A proline lodged within a helix, where prolines are uncommon, marks this site on the bacterial S23 ribosomal protein. Facing it is a helical minibinder of 81 residues.

Target: MELCQIVFKITSQFPKEEIYSLTSQINRSVVSVPSNIAEGSSRASNKDFKRFLEITLGSLFELQTQIVLSSYKDYITKEELKDLEDKIEELQKMISGFKNSLD

Starting binder: MSEEEFAERFKGYSPESLKTLLKIILEFVGYDPELKKLADKVMELAEKSENPKEYFEEIGKYIFKINKLIKKIVERLKKLL

This is the structural model for those sequences.
């Protein structure tokens, strides 16, 4: 299951008071990743693409923080936290490696 | 950017770099069956690119379609948020 679908499923279970806060913040962070990759890939240079990949990495770090906070609030299980952290870390490594390959 | 300019943009990418980029994209929005099909086609062509000139225009056309489809998927997701 792809990261966007996993995240949307998880945040759909959050309490209603989070709709305009934690739920909205997490959903925007995960969607910004494919958005910034698409924008960067349509730029004329690898220098510009690398800049958008850096923004993408920032969104994944933000998502990671928000997922940890969700676990502290007991909105997600420890198993869900571990699965998401493992997937986010793998993607951070893949994106960093791809970005460095554009040097 | 035109299809031709897009193809030139990615001409210097190794097969491994193209596959890594596509794997990253699929991890976020690979649930879309059209996107998955287009990405698989590019990875297939990248594996056969021992003669890059034969495949660069074809690869570029598919990457262009993938980029447009990702933008559509992202816009739909933003409307649901």
């Amino acid at each position: 299951m792809e990261l966007c679908q996993i995240v949307f499923k998880i945040t759909s279970q959050f309490p209603k008071e989070e709709i305009y806060s934690l739920t909205s913040q997490i959903n925007r962070s995960v969607v910004s990743v494919p958005s910034n990759i698409a924008e960067g890939s349509s730029r004329a240079s690898n220098k510009d693409f690398k800049r958008f990949l850096e923004i993408t990495l920032g969104s994944l770090f933000e998502l990671q923080t928000q997922i940890v906070l969700s676990s502290y609030k007991d909105y997600i299980t420890k198993e869900e936290l571990k699965d998401l952290e493992d997937k986010i870390e793998e993607l951070q490594k893949m994106i960093s490696g791809f970005k460095n390959s554009l040097d | 950017m035109s299809e031709e300019e897009f193809a030139e943009r990615f001409k210097g990418y190794s097969p491994e770099s193209l596959k890594t980029l596509l794997k990253i994209i699929l991890e976020f929005v690979g649930y879309d069956p059209e996107l998955k099909k287009l990405a698989d086609k590019v990875m297939e062509l990248a594996e056969k690119s021992e003669n890059p000139k034969e495949y660069f225009e074809e690869i570029g056309k598919y990457i262009f379609k993938i980029n447009k489809l990702i933008k559509k998927i992202v816009e739909r997701l933003k409307k649901l948020l």

Every structure here, and every rise or fall in binding, comes from computation and has not been checked by measurement.

That proline is the target's P34. The binder's second and fourth helices meet over it, while its first helix reaches the target's R43 to S45 loop. Each round makes replacements in the incumbent, the best design so far, and the replaced residues are always the binder's.

Q: Round 1 is I24M/E27D/G30R. I24 rests on target M94 and I95. E27 has a salt bridge to target K87, a backbone hydrogen bond to L3 and a contact with L91, while G30 grazes target E2. Is the variant predicted to bind less well than the incumbent?

A: Yes, far less well. It finds no reliable placement on the target, so there are no new contacts to read, and no single replacement can be blamed.

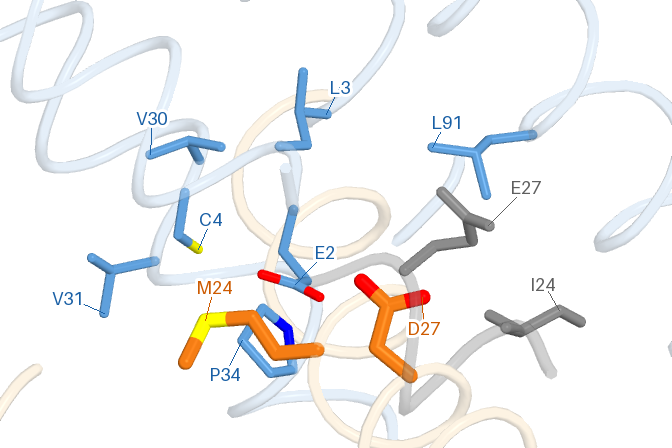
I24M and E27D are laid onto the earlier pose, with old side chains gray, new ones orange, and target E2, L3, C4, V30, V31, P34 and L91 blue. Throughout, dashed lines are the polar contacts of just the one model drawn; the text counts only contacts that most of the models share.

Q: Round 2 is T20I, on the second helix, where threonine only brushes target M94 and F98. Up, down or flat: where does predicted binding go?

A: Down. Isoleucine settles against target F98, but binder E27 loses its salt bridge to target K87. The added nonpolar contact may not repay that loss.

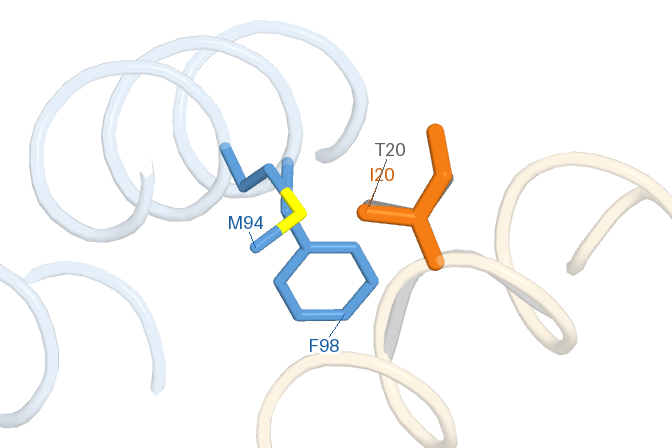
T20I is shown with target M94 and F98.

Q: Round 3 is F10Q/N67S/V74H. F10 lies against target S41, N67 hydrogen-bonds to target S41 and the A38 backbone, and V74 covers target P34 and S35. Does this sacrifice modelled binding strength?

A: Yes, a great deal. Q10 has no lasting contact, S67 keeps the S41 bond but loses the one to A38, and H74 shifts to target V31 and S35. Binder K71 gains a salt bridge to target E39, which apparently cannot offset the combined losses.

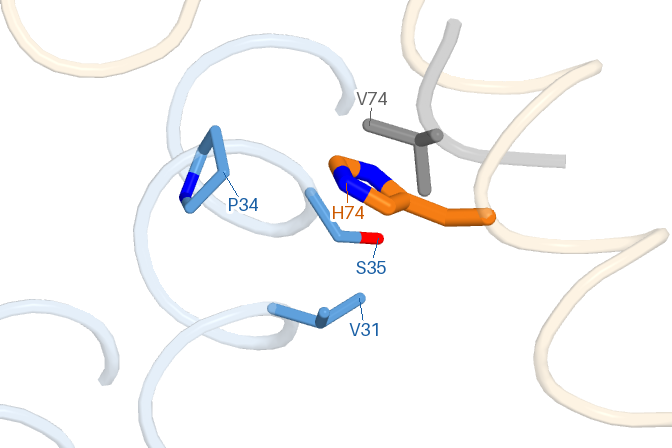
V74H is shown with target V31, P34 and S35.

Q: Round 4 is K19V/G30T/I70L. K19 has no regular partner on the target, G30 skims target E2, and I70, on the fourth helix, sits on target P34 and A38. Should we expect this variant to bind less well?

A: Yes, much less well. Its modelled position is too uncertain for contacts to explain why.

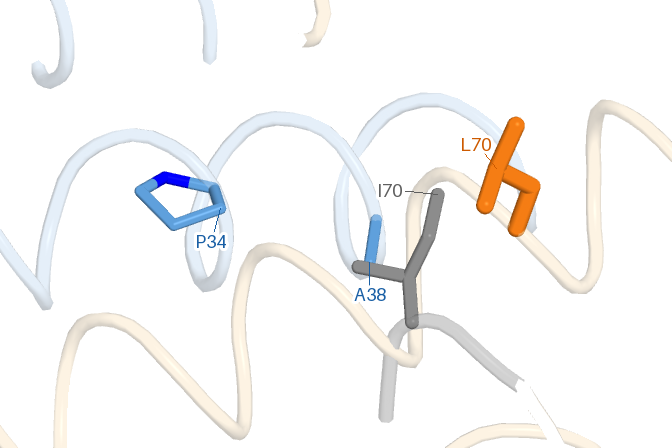
I70L is laid onto the earlier pose beside target P34 and A38.

Q: Round 5 is E27L, replacing the second-helix glutamate that pairs with target K87 and touches L3 and L91. Is computed binding up, down or flat?

A: Down. Leucine keeps the backbone bond to target L3 and lies against L91 and M94, but it cannot form a salt bridge. The charge seems worth more than the extra packing.

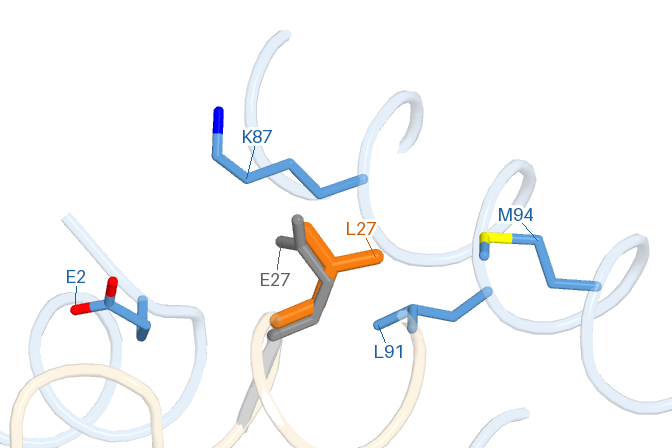
E27L is shown with target E2, K87, L91 and M94.

Q: Round 6 is E27Q, which puts an amide of similar size in place of that same partner of target K87. Does it sacrifice predicted strength?

A: Yes, strength falls. Glutamine touches target L91 and M94, and its backbone bond moves from target L3 to E2. A nonpolar and a polar neutral residue both fall short, which suggests that the negative charge matters.

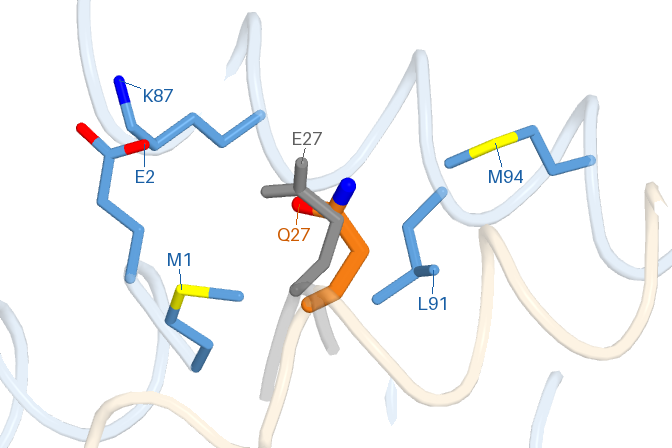
E27Q is shown with target M1, E2, K87, L91 and M94.

Q: Round 7 is F10L/L21A/F28M. F10 meets target S41, L21 meets target F49 and F98, and F28 nestles among target L3, C4, V30, V33, P34, L60 and L91. Is the variant computed to bind less well?

A: Yes, by a wide margin. No dependable complex emerges. Trimming several nonpolar side chains plausibly removes too much packing, though their effects cannot be separated.

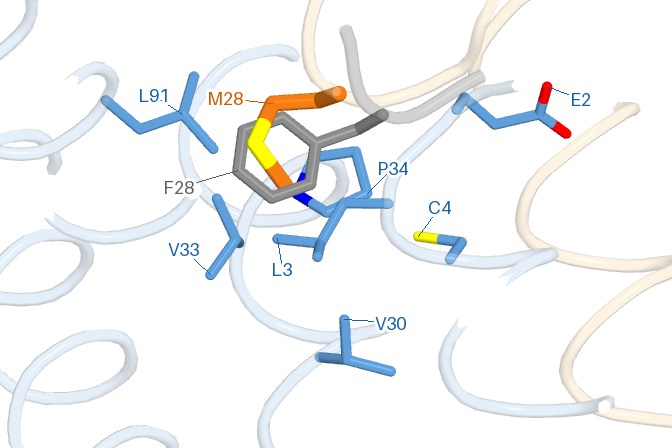
F28M is shown with target E2, L3, C4, V30, V33, P34 and L91.

Q: Round 8 is L77W, late in the fourth helix, where leucine contacts target F8 and V31. Up, down or flat for predicted binding?

A: Up, and the W77 design becomes the incumbent. Tryptophan keeps those contacts and also reaches target C4, so its broad ring probably covers this nonpolar patch more fully. Elsewhere, binder F10 gains target F49, while binder L81 loses target R28.

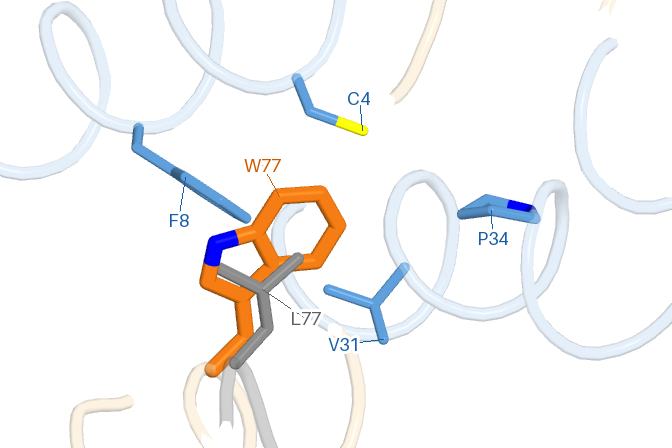
L77W is shown with target C4, F8, V31 and P34.

Q: Round 9 is R9E, on the first helix. Arginine lies along target A44, S45 and N46, hydrogen-bonding to N46 and to the backbone of target R43 and S45. Does this sacrifice modelled strength?

A: Yes, severely, and no trustworthy pose remains. Glutamate is shorter, oppositely charged and unable to donate hydrogen bonds as arginine does, so it probably cannot hold the loop.

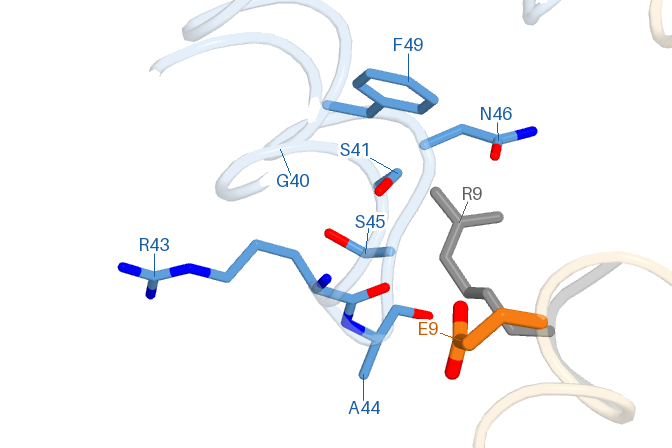
R9E is shown with target G40, S41, R43, A44, S45, N46 and F49.

Q: Round 10 is Y31Q/Y55Q. Y31, in a loop, touches target Q5 and has a backbone hydrogen bond with target E2. Y55 makes no sustained contact. Is the variant predicted to bind less well?

A: No, about as well, and the incumbent stays. Q31 keeps both partners and adds a hydrogen bond to target Q5, while Q55 stays out of the interface. Neither ring appears essential.

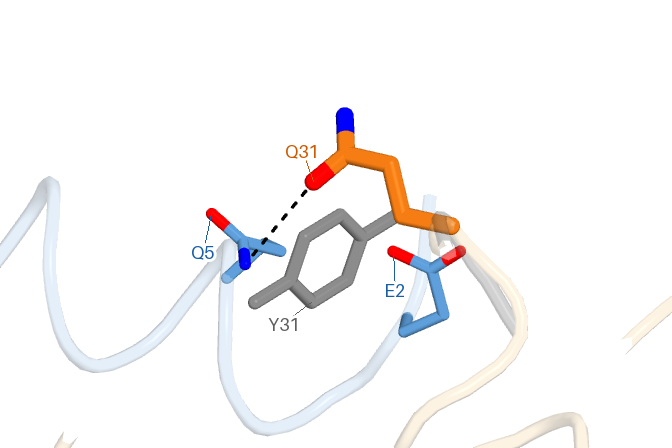
Y31Q is shown with target E2 and Q5.

Q: Round 11 is L38E, on the third helix, where leucine has no consistent contact with the target. Does modelled binding go up, go down or stay flat?

A: Down. Glutamate makes no contact either, yet binder R9 loses its packing on target A44 and S45, and binder F10 leaves target S41. The effect looks indirect: a charge here may disturb how the binder's own helices fit together.

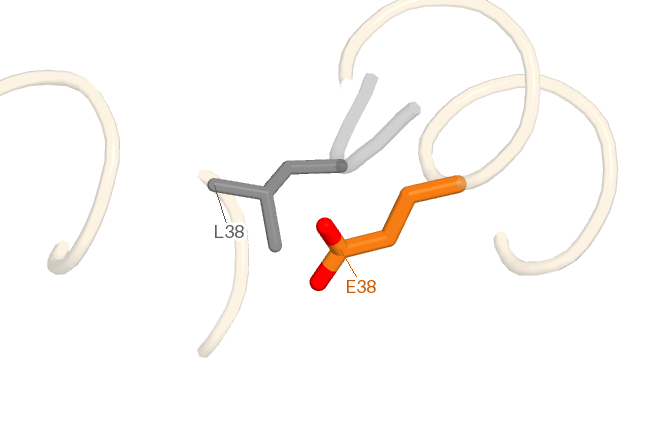
L38E is shown with the old binder laid onto the new pose and no target residue near enough to draw.

Q: Round 12 is F10H/S17Q/Y55Q. F10 touches target S41 and F49, S17 now hydrogen-bonds to target S101, and Y55 lies outside the interface. Is predicted strength sacrificed?

A: No, it is roughly preserved, and the incumbent stays. H10 keeps both partners and bonds to the target's S41 backbone. Q17 touches target F98 and bonds to S101 at both side chain and backbone, while Q55 remains unengaged. Losses elsewhere, including binder Y13's bond to target N46, may cancel these gains.

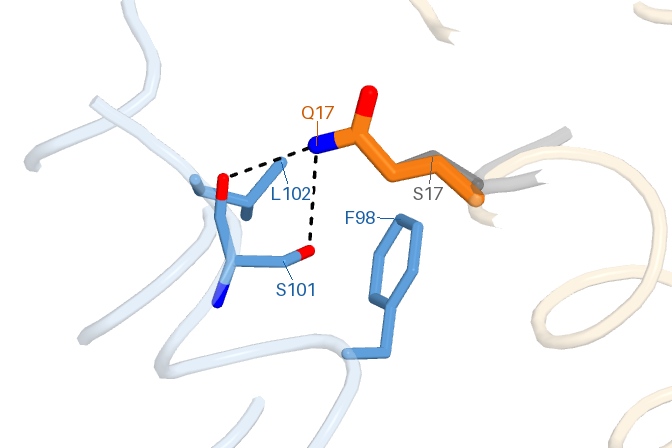
S17Q is shown with target F98, S101 and L102.

Q: Round 13 is S17Q/I70L/E75K. S17 bonds to target S101, I70 rests on target P34 and A38, and E75 has no regular target partner. Is this variant expected to bind less well?

A: No, it is predicted to bind better, and all three replacements carry forward. The longer Q17 again adds a bond to the S101 backbone, L70 keeps only A38, and K75 finds no partner. Nearby, binder K71 bonds to target S42 and binder K78 reaches target V31 and S35. The added hydrogen bonds may explain the gain, but no replacement is isolated. Notice that I70L also belongs to the losing set of round 4.

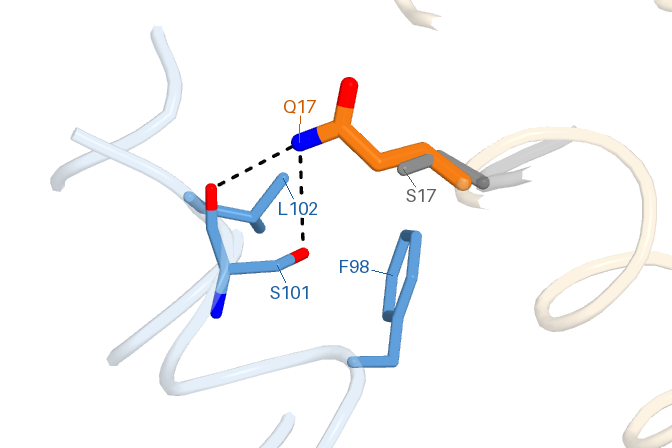
S17Q is drawn beside target F98, S101 and L102.

Q: Round 14 is F6Y/F28L. F6 leans on target S42, and F28, on the second helix, now contacts target L3, C4, V33, P34 and L91. Up, down or flat for computed binding?

A: Up, and both replacements join the incumbent. Y6 still touches S42. L28 packs against L3, V33, P34 and L91 and makes a backbone hydrogen bond with target C4, while binder K23 gains target M94. The smaller leucine may let the backbones approach, although Y6 could share the credit.

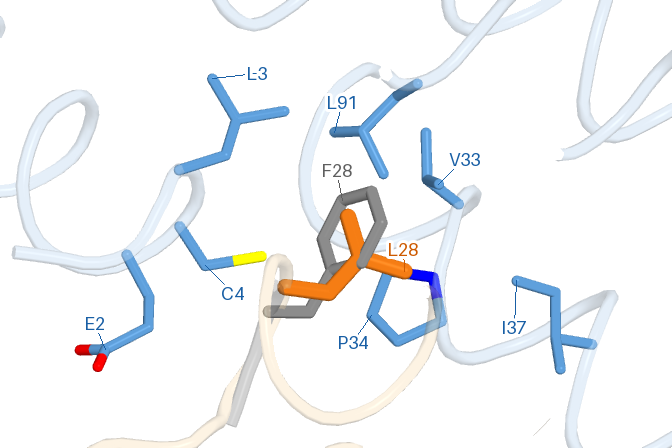
F28L is shown with target E2, L3, C4, V33, P34, I37 and L91.

Q: Round 15 is Y31Q/S49I, both in loops. Y31 engages target E2 and Q5, while S49 has no lasting target contact. Does the pair sacrifice predicted strength?

A: No, strength is about the same, and neither is adopted. Q31 keeps the E2 bond and again adds one to Q5, I49 makes no contact, and binder F10 loses target F49. As in round 10, glutamine seems an even trade at position 31.

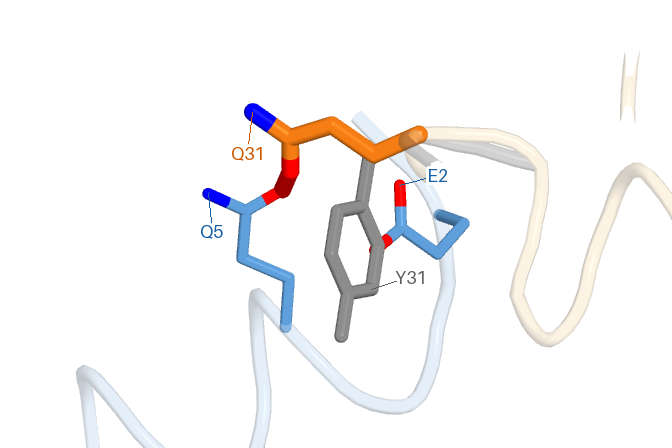
Y31Q is drawn beside target E2 and Q5.

Q: Round 16 is L28F/G30T. L28 sits among target L3, V33, P34 and L91 with its backbone bonded to C4, and G30 just grazes target E2. Is the variant modelled to bind less well?

A: Yes, less well. Phenylalanine reaches target L60 but gives up the C4 backbone bond, and T30 only brushes target E2 and Q5. This fits a preference for leucine, but every variant that replaces G30 fares worse, so losing a flexible glycine may also be responsible.

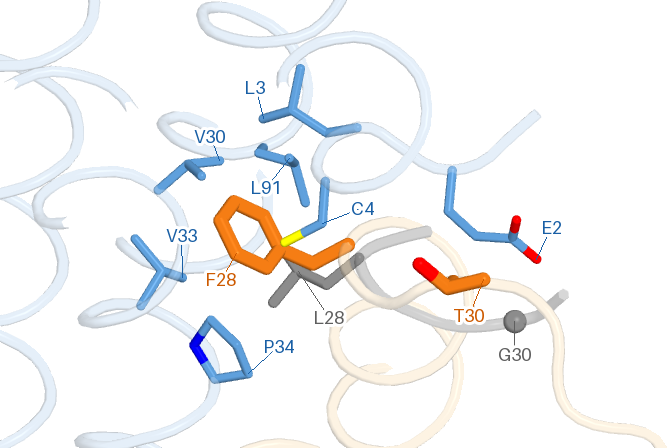
L28F and G30T are shown with target E2, L3, C4, V30, V33, P34 and L91.

The best design overall is that of round 14, carrying F6Y/S17Q/F28L/I70L/E75K/L77W. It is predicted to bind far better than the start, with a confidently modelled interface.

Final binder: MSEEEYAERFKGYSPEQLKTLLKIILELVGYDPELKKLADKVMELAEKSENPKEYFEEIGKYIFKINKLLKKIVKRWKKLL

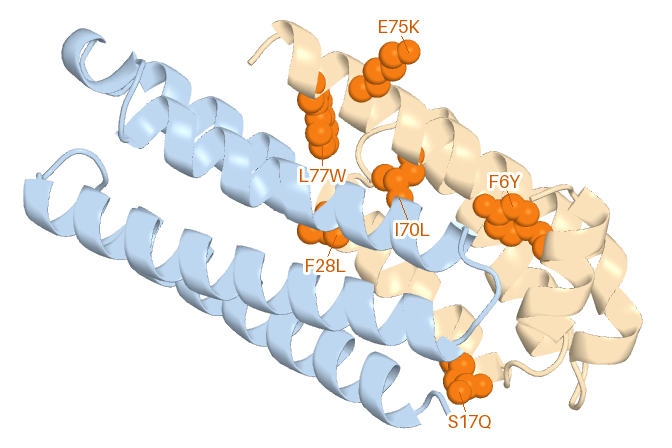
The whole final complex is shown with the target pale blue, the binder pale orange and the side chains that differ from the start as orange spheres.

So what does this target want? The predictions favor a nonpolar centre: binder L28, V29 and V74 around target P34, binder L21 and I24 against the target's M94, I95 and F98 patch, and a broad ring at binder position 77 over target C4, F8 and V31. That tryptophan is the only gain traced to a single replacement.

Around this centre they favor hydrogen-bonding side chains: R9 for the target's R43 to N46 stretch, N67 for target A38 and S41, and possibly Q17 for target S101. Glutamate at 27 beats leucine and glutamine in the starting design, although in the final model it lacks the K87 salt bridge and lies near the like-charged target E90. Binder position 31 accepts tyrosine or glutamine, and position 10 appears to suit a ring.

The predictions argue against reversing the charge of binder R9, putting glutamate at L38 or shrinking several nonpolar anchors together, and, less certainly, against replacing G30.